# Mutating a nanobody against a HEPN domain-containing protein

The target was a HEPN domain-containing protein from Thermoproteota.

Target sequence: MEYLKENAEYFEKKAREAFEEGVYNFTLFFAEQALQLYIKYILVKTIGDYPKTHSFSTLFQILAEIIDSAYEFYDKYSELFELLEDAYITVRYFGRKYSKTTAEKILRLIDEFKEVFDKWL

Starting nanobody, numbered sequentially along the chain: QVQLVESGGGSVQAGGSLRLSCAASGSTSSLYKMGWFRQAPGKEREGVAALLIEDDFAYYANSVKGRFTVSLDNAKNTVYLQMNSLKPEDTALYYCAAADKNRFGLLRREGYDYWGQGTQVTVSA

In silico complex, binder last:
């Protein structure tokens, strides 16, 4: 299932490009999809399946049965994950804008995720 | 409040099958997940299977994966555990559990709010 990882990497690249262009709403939009696909890639690799959901809390609840650090990671960043879930809808359909500072936090979230879950990526 | 009543336990020989049922009643519309646990004499209660209801996603302990299947009949508010290829080590008191809060712990007791009284499964060699 390497296409999940390849697509996650592509979406992460687009998030960073959108950030450099000052398009912070699309920074969040692409980052959400990147993180969704990174997590789903780990689940397919470890248990052979994943739920068709955009709920990060659901994805991390499953991940936490496999990877000890997953609960603490989600708990620490839960507000940002909730923001990403909202951005997936609000950017696409409602034109919501986000600050540069928010977009910076989201890109750092991707960095922290990849560091913590490196063994499974 | 939710009440859970298990049924379908019994005795079978190794290699046999049983289907457990767990009927839920009360405030069931808010249930987030349901699970099956088991406890053999002298051992800790362990998670066997869990079903995330809205996502229709099942997670299994490694010891039963491929042999047990959890499913839900929404119309009857009843979760089932189909147990195939039973082994003597599956002998235990089986408990149904449910949660109406989104807490972590699919196969952990701490993830569940409501518990049934259990139904006995005995698998002879």
């Amino acid at each position: 299932m390497e296409y999940l990882k390849e697509n996650a990497e592509y979406f992460e690249k687009k998030a960073r490009e959108a950030f450099e262009e000052g398009v912070y709403n699309f920074t969040l939009f692409f980052a959400e999809q990147a993180l969704q696909l990174y997590i789903k890639y780990i689940l397919v690799k470890t248990i052979g399946d994943y739920p068709k959901t955009h709920s990060f809390s659901t994805l991390f609840q499953i991940l936490a049965e496999i990877i000890d650090s997953a609960y603490e990671f989600y708990d620490k960043y839960s507000e940002l994950f909730e923001l990403l879930e909202d951005a997936y809808i609000t950017v696409r359909y409602f034109g919501r804008k986000y600050s540069k500072t928010t977009a910076e936090k989201i890109l750092r979230l991707i960095d922290e995720f990849k560091e913590v879950f490196d063994k499974w990526l | 409040q939710v009440q859970l009543v298990e049924s379908g336990g019994g005795s079978v020989q190794a290699g046999g099958s049983l289907r457990l049922s767990c009927a839920a009643s009360g405030s069931t519309s808010s249930l987030y997940k349901m699970g099956w646990f088991r406890q053999a004499p002298g051992k800790e209660r362990e998670g066997v299977a869990a079903l995330l209801i809205e996502d229709d996603f099942a997670y299994y302990a490694n010891s039963v994966k491929g042999r047990f299947t959890v499913s839900l009949d929404n119309a009857k508010n009843t979760v089932y555990l189909q147990m195939n290829s039973l082994k003597p080590e599956d002998t235990a008191l089986y408990y149904c559990a449910a949660a109406d809060k989104n807490r972590f712990g699919l196969l952990r007791r701490e993830g569940y709010d409501y518990w049934g009284q259990g139904t006995q499964v005995t698998v002879s060699a």

All structures and binding outcomes here were computed, not measured.

## Variant 1: Tyr32Asn and Leu52Phe

Together, Tyr32Asn in CDR1 and Leu52Phe in CDR2 were predicted to be beneficial, and this variant replaced the starting design as the current lead. Leu52 had reached only Ile62 on a target helix, whereas the larger phenylalanine also met Thr58 and Gln61. That broader coverage may have outweighed the loss of hydrogen bonds from binder Tyr32 and Asn102 to target Gln61, although neither mutation was tested alone.

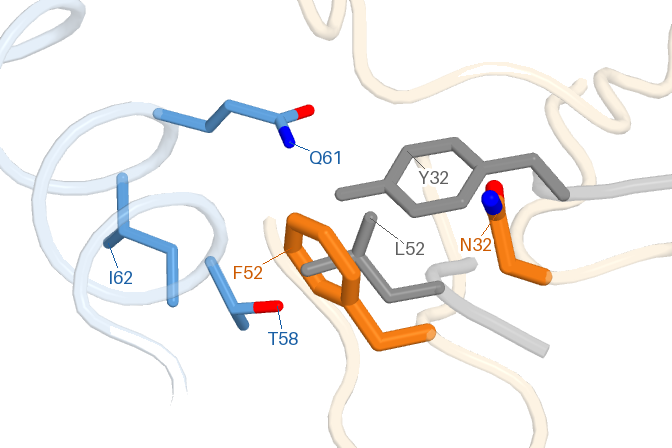
Leu52Phe and Tyr32Asn, with old side chains in gray, new ones in orange, and target Thr58, Gln61 and Ile62 in blue. Each close-up shows one of several predicted models, with close polar atoms joined by dashes; only those that persist from model to model count as bonds in the text.

## Variant 2: Phe57Leu and Phe104Met

Predicted affinity decreased sharply with Phe57Leu in CDR2 and Phe104Met in CDR3. Phe57 had lain against the target's loop residues Asp49, Tyr50 and Pro51 and its helical Ile62; leucine kept only Pro51. Phe104 had nestled among target Phe60, Gln61, Ala64, Tyr71 and Tyr74, and methionine lost Ala64. Both replacements were hydrophobic, suggesting that at least one site also needed the breadth of a ring.

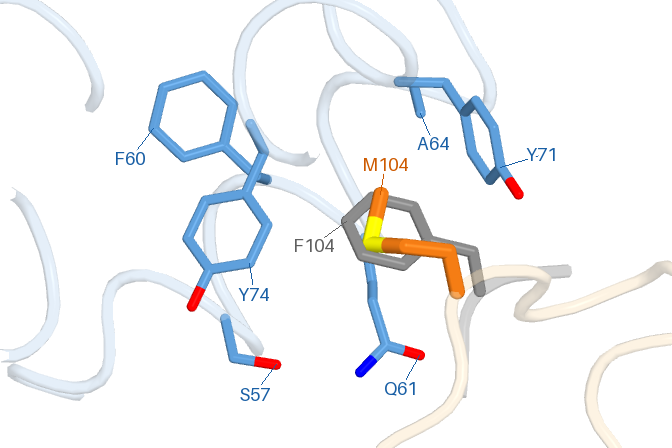
Phe104Met with target Phe60, Gln61, Ala64, Tyr71 and Tyr74.

## Variant 3: Phe57Asn and Gly105Gln

Phe57Asn, paired with Gly105Gln in CDR3, was predicted to be strongly deleterious. The nanobody could not be placed reliably, leaving only the old contacts to interpret. A small polar amide was probably a poor substitute for the ring bridging the target's loop and helix. Gly105 had only grazed target Glu65, but glutamine could also have restricted the CDR3 backbone.

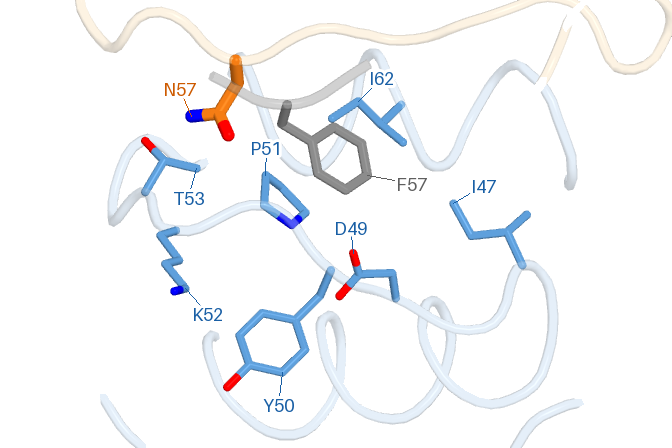
Phe57Asn with target Asp49, Tyr50, Pro51 and Ile62.

## Variant 4: Tyr59His and Phe104Val

Combining Tyr59His in CDR2 with Phe104Val was predicted to destabilize the complex severely, and no dependable binding geometry emerged. Tyr59 had rested against target Ile47 and Glu65. Histidine offered less surface there, while short, branched valine probably could not fill the space left by Phe104. Either loss could have been responsible.

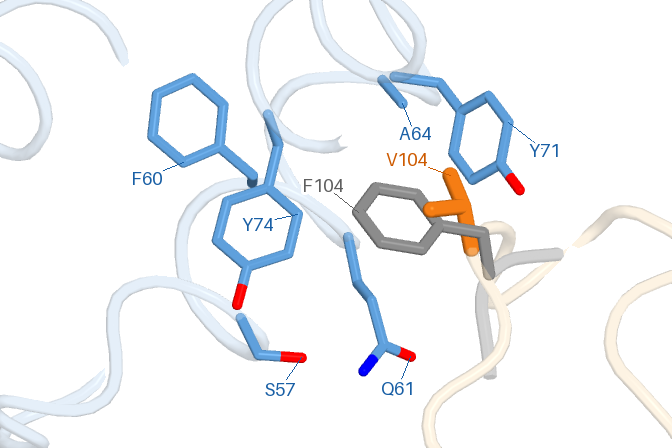
Phe104Val with target Phe60, Ala64, Tyr71 and Tyr74.

## Variant 5: Arg103Pro, Phe104Met and Leu107Gln

The CDR3 mutations Arg103Pro, Phe104Met and Leu107Gln brought a large decrease in predicted affinity. The modelled arrangement was too uncertain to read. Arg103 and Leu107 had merely brushed target Gln61 and Glu65, respectively, so the missing Phe104 ring was a natural suspect. Proline constrains the backbone, however, and might also have reshaped the loop.

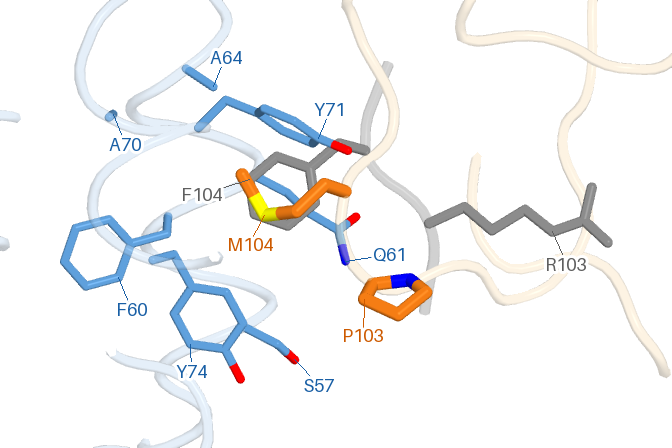
Phe104Met and Arg103Pro with target Phe60, Gln61, Tyr71 and Tyr74.

## Variant 6: Phe57Tyr

Phe57Tyr was predicted to be neutral, and the current lead kept phenylalanine. Tyrosine retained target Tyr50, Pro51 and Ile62 but lost Asp49. Elsewhere, the backbone hydrogen bond to target Glu65 passed from binder Leu106 to Leu107, and binder Gly105 gained one to target Gln61. Preserving the aromatic ring apparently sufficed, with no net benefit from the hydroxyl.

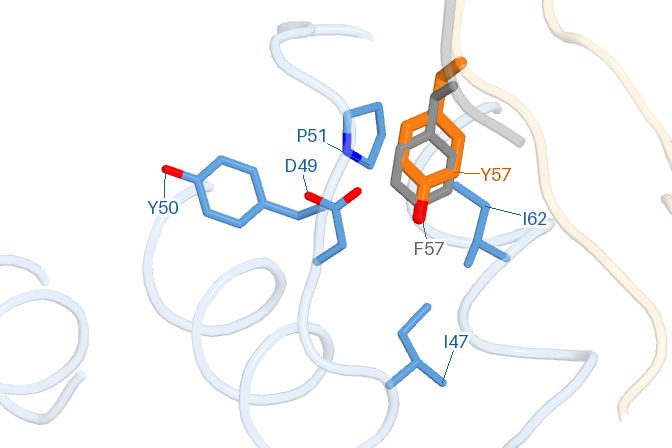
Phe57Tyr with target Asp49, Tyr50, Pro51 and Ile62.

## Variant 7: Phe52Asp and Leu106Ile

Phe52Asp with Leu106Ile in CDR3 was predicted to be highly deleterious. Asp52 formed hydrogen bonds to target Thr58 and Gln61 but gave up Ile62. Leu106 had leaned on target Gln61, Ile62 and Glu65; isoleucine lost the packing against Glu65 while keeping the backbone hydrogen bond to it. Binder Phe104 also parted from target Phe60, Gln61 and Ala64. The new hydrogen bonds seemingly could not repay the lost packing.

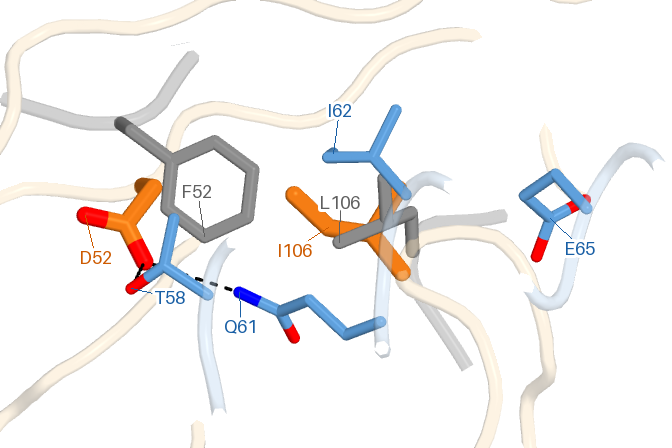
Leu106Ile and Phe52Asp with target Thr58, Gln61, Ile62 and Glu65.

## Variant 8: Asp55Tyr and Phe104His

Predicted affinity fell steeply when Asp55Tyr in CDR2 accompanied Phe104His. Tyr55 kept aspartate's contact with target Pro51, added Thr58, and both touched and hydrogen-bonded to Thr53. His104, however, retained only target Tyr71. Its smaller, more polar ring probably suited this largely hydrophobic patch poorly.

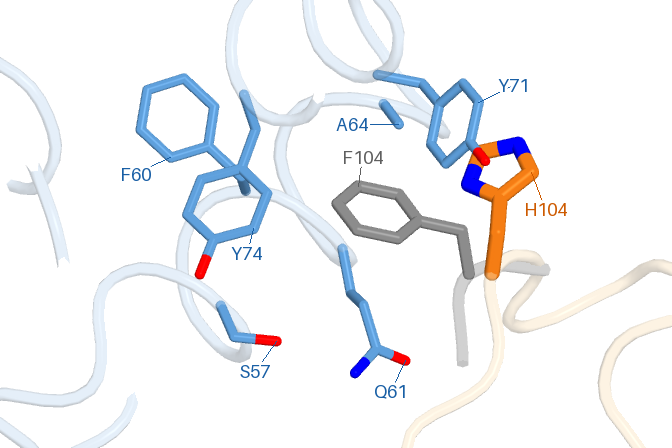
Phe104His with target Phe60, Gln61, Ala64, Tyr71 and Tyr74.

## Variant 9: Lys33Arg

Lys33Arg in CDR1 was predicted to stabilize the complex and joined Tyr32Asn and Leu52Phe in the current lead. Both lysine and arginine hydrogen-bonded to target Gln61, so the contacts did not explain the gain. Arginine's longer reach and flat guanidinium group may have offered better bonding geometry.

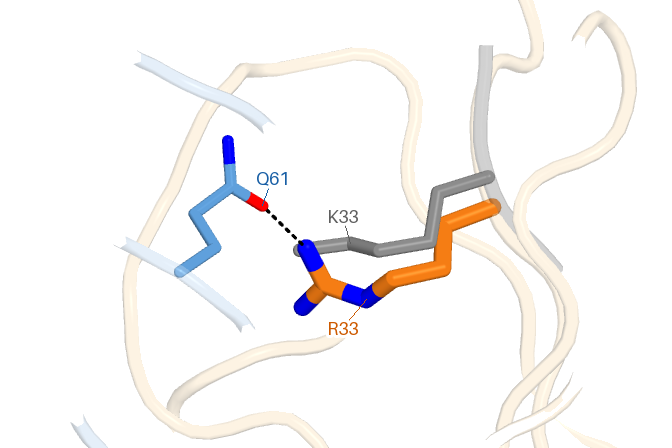
Lys33Arg with target Gln61.

## Variant 10: Tyr59Leu and Phe104Leu

Tyr59Leu and Phe104Leu were jointly predicted to destabilize the complex greatly. Leu59 touched target Ile62 in place of Ile47 and Glu65, and Leu104 reached only target Tyr71. Binder Asn102 regained its hydrogen bond to target Gln61 without rescuing the variant. At both sites, leucine appeared too small to cover what the ring had covered.

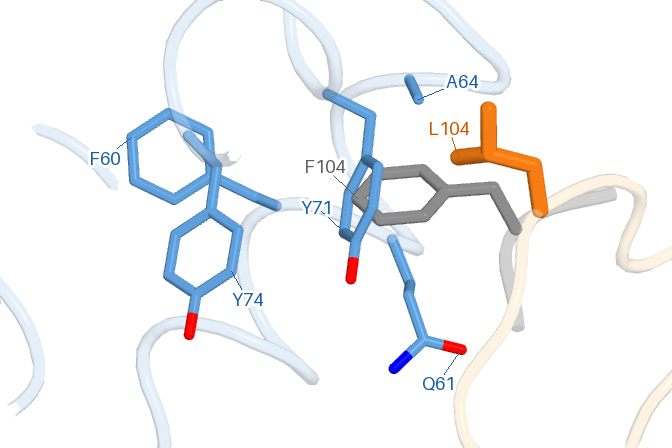
Phe104Leu with target Phe60, Gln61, Ala64, Tyr71 and Tyr74.

## Variant 11: Arg103Tyr

Arg103Tyr left predicted affinity essentially unchanged and was not carried forward. Old and new side chains alike only skimmed target Gln61. Despite sitting next to binder Phe104, this position seemed peripheral enough to trade a positive charge for a ring.

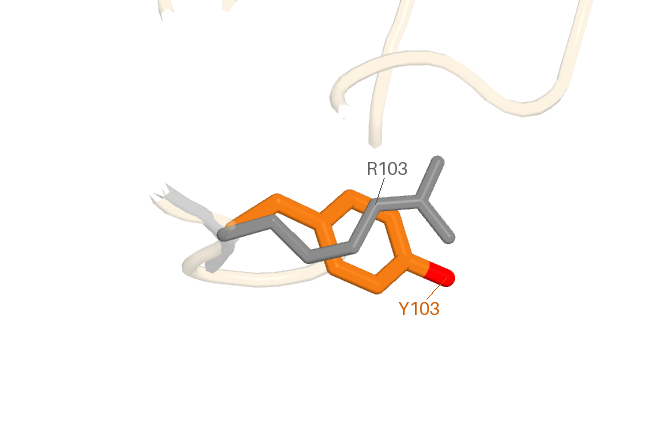
Arg103Tyr, with no target residue near enough to draw.

## Variant 12: Asp55Tyr

On its own, Asp55Tyr was predicted to be neutral, so the current lead stood. Tyrosine preserved the hydrogen bond that Asp55 now made to target Thr53 and added packing against Pro51, Thr53 and Thr58. Extra contacts thus did not guarantee a better prediction. The result also pointed to Phe104His as the likely problem in variant 8, although that variant lacked Lys33Arg.

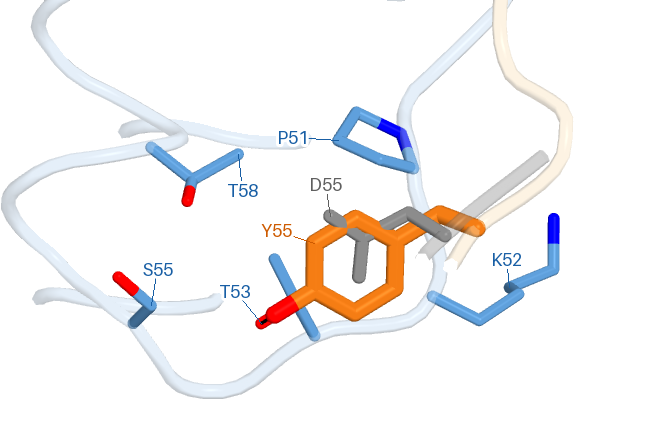
Asp55Tyr with target Pro51, Lys52, Thr53 and Thr58.

## Variant 13: Tyr59Asn

The single mutation Tyr59Asn was predicted to be severely deleterious. The model no longer settled on a trustworthy placement for the nanobody. Asparagine was presumably too short and polar to replace a ring spanning target Ile47 and Glu65. With position 59 isolated here, it became plausible that the earlier histidine and leucine replacements had carried costs of their own.

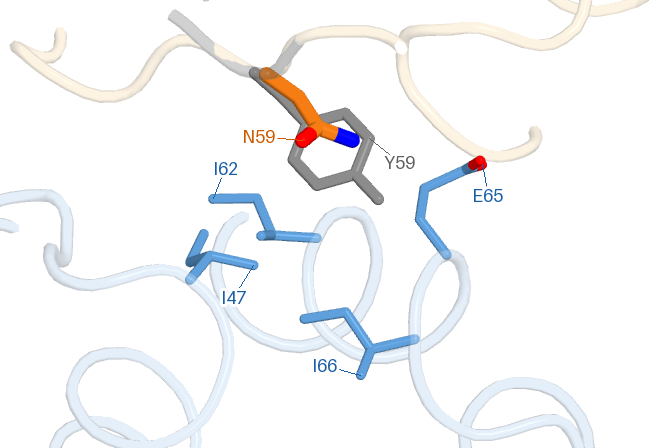
Tyr59Asn laid onto the earlier design's pose, with target Ile47, Ile62, Glu65 and Ile66.

## Variant 14: Arg33Phe and Phe52Glu

A large drop in predicted affinity followed Arg33Phe and Phe52Glu, and the binding geometry was uncertain. Phenylalanine's side chain could not reproduce the hydrogen bond from Arg33 to target Gln61. Glutamate would have brought a charge near the target's hydrophobic Ile62, echoing Phe52Asp. Both mismatches were plausible, but their effects could not be separated.

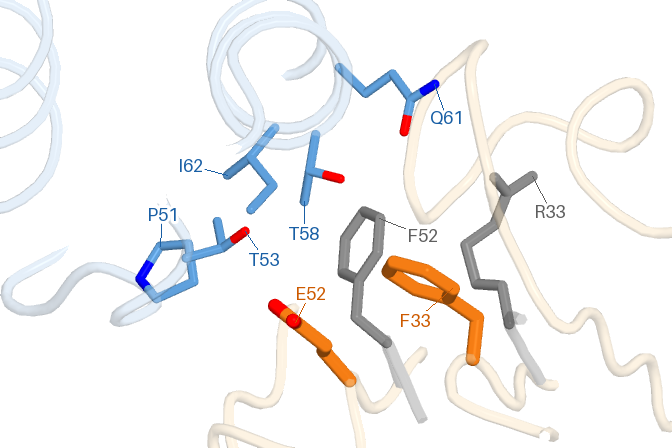
Phe52Glu and Arg33Phe with target Thr58, Gln61 and Ile62.

## Variant 15: Phe57Ile, Phe104Leu and Gly105Ala

The combination of Phe57Ile, Phe104Leu and Gly105Ala was predicted to be strongly destabilizing. Ile57 met target Pro51, Lys52, Thr53 and Thr58, abandoning Asp49, Tyr50 and Ile62. Leu104 again held only target Tyr71, and binder Tyr59 lost target Ile47. Ala105, like glycine, made only glancing contact with target Glu65, leaving the missing rings as the likelier cause.

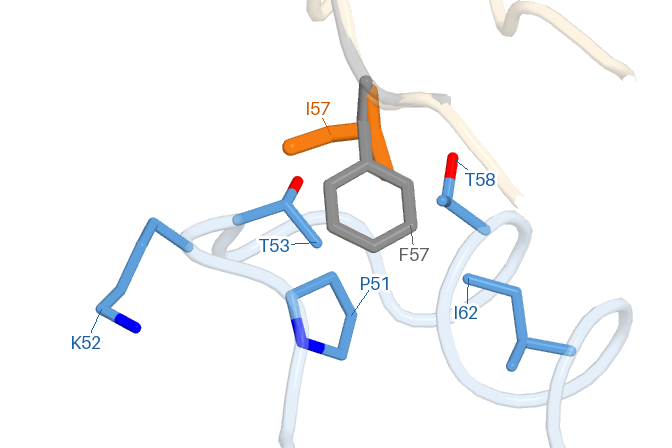
Phe57Ile, with the old binder laid onto the new pose beside target Pro51, Lys52, Thr53, Thr58 and Ile62.

## Variant 16: Asp55Ala

Predicted affinity held about steady with Asp55Ala, which was not adopted. Alanine gave up the hydrogen bond to target Thr53 and scarcely reached that residue or Pro51. Since both a large ring and a methyl group were tolerated, binder position 55 probably contributed little.

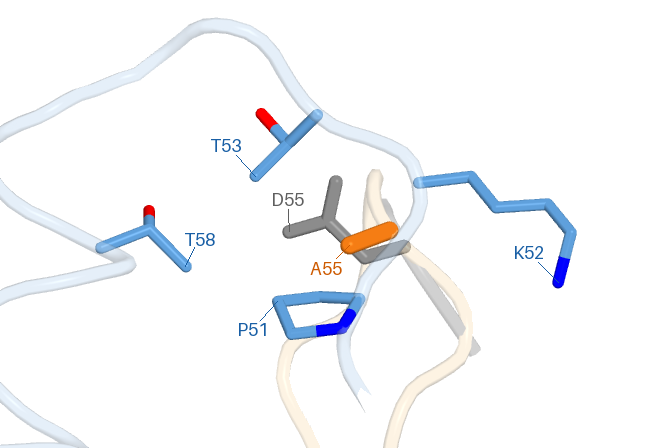
Asp55Ala with target Pro51, Lys52, Thr53 and Thr58.

## Variant 17: Asn32Lys, Asp56Asn and Ala99Thr

Predicted affinity increased with Asn32Lys in CDR1, Asp56Asn in CDR2 and Ala99Thr in CDR3, and all three entered the current lead. None of these positions touched the target consistently before or after, so direct contacts offered no explanation. A more positive net charge or altered loop conformations might have helped, but no single mutation could be credited.

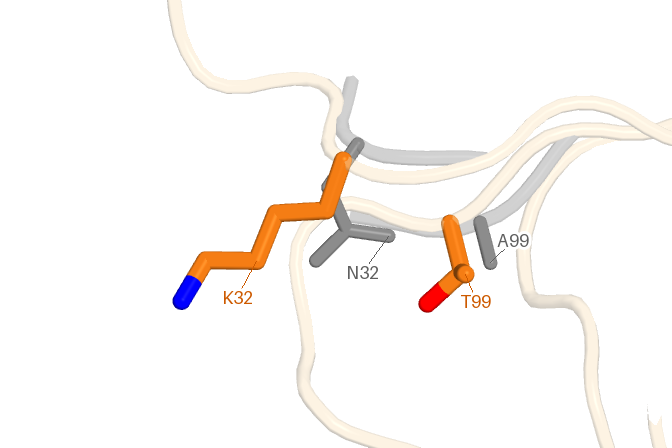
Asn32Lys and Ala99Thr, with no target residue near enough to draw.

## Variant 18: Asp55Val and Leu107Glu

Asp55Val with Leu107Glu was predicted to be strongly deleterious, and no reliable complex was obtained. In the current lead, Asp55 touched target Pro51 and hydrogen-bonded to Thr53, but it had already proved replaceable. Suspicion therefore fell more on binder Glu107, whose negative charge might have repelled target Glu65, although a cost from valine could not be excluded.

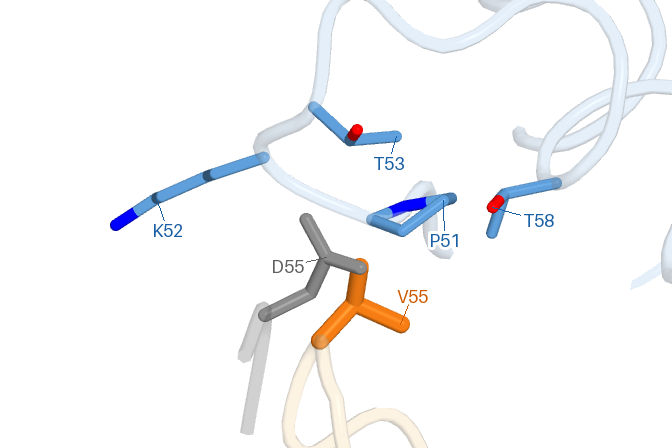
Asp55Val with target Pro51, Lys52, Thr53 and Thr58.

## The final design

Variant 17 was the best overall, with a confidently modelled interface and a large increase in predicted affinity over the start. It differed from the starting nanobody by Tyr32Lys (by way of asparagine), Lys33Arg, Leu52Phe, Asp56Asn and Ala99Thr.

Final sequence: QVQLVESGGGSVQAGGSLRLSCAASGSTSSLKRMGWFRQAPGKEREGVAALFIEDNFAYYANSVKGRFTVSLDNAKNTVYLQMNSLKPEDTALYYCAATDKNRFGLLRREGYDYWGQGTQVTVSA

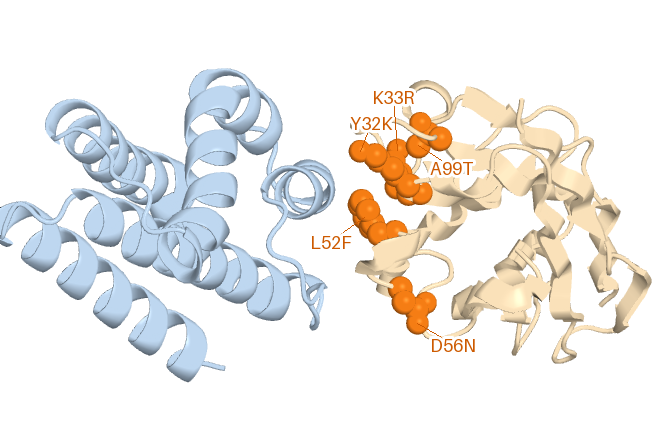
The whole final complex, with the target in pale blue, the binder in pale orange, and side chains that differ from the start as orange spheres.

## What this target wants from a binder

The predictions favored an interface built on large aromatic side chains. Binder Phe104 covered the target's helical patch of Phe60, Gln61, Ala64, Tyr71 and Tyr74. In CDR2, phenylalanine or tyrosine at position 57 bridged target Tyr50, Pro51 and Ile62, Tyr59 spanned target Ile47 and Glu65, and Phe52 lay across target Thr58, Gln61 and Ile62.

Around these rings, the predictions preferred arginine to lysine at binder position 33 for the hydrogen bond to target Gln61. The best design also retained Leu106, with its packing and backbone hydrogen bond to target Glu65, and framework Lys65, which bonded to the backbone of target Ile47 and was never varied. Binder Lys32, Asn56 and Thr99 were favored as a set, while positions 55 and 103 tolerated the single mutations tried.

The predictions argued against smaller side chains at binder positions 57, 59 and 104, even hydrophobic ones, and against acidic residues at 52 or 107. Of those warnings, only the one for position 59 rested on an isolated mutation; the others were inferred from combinations.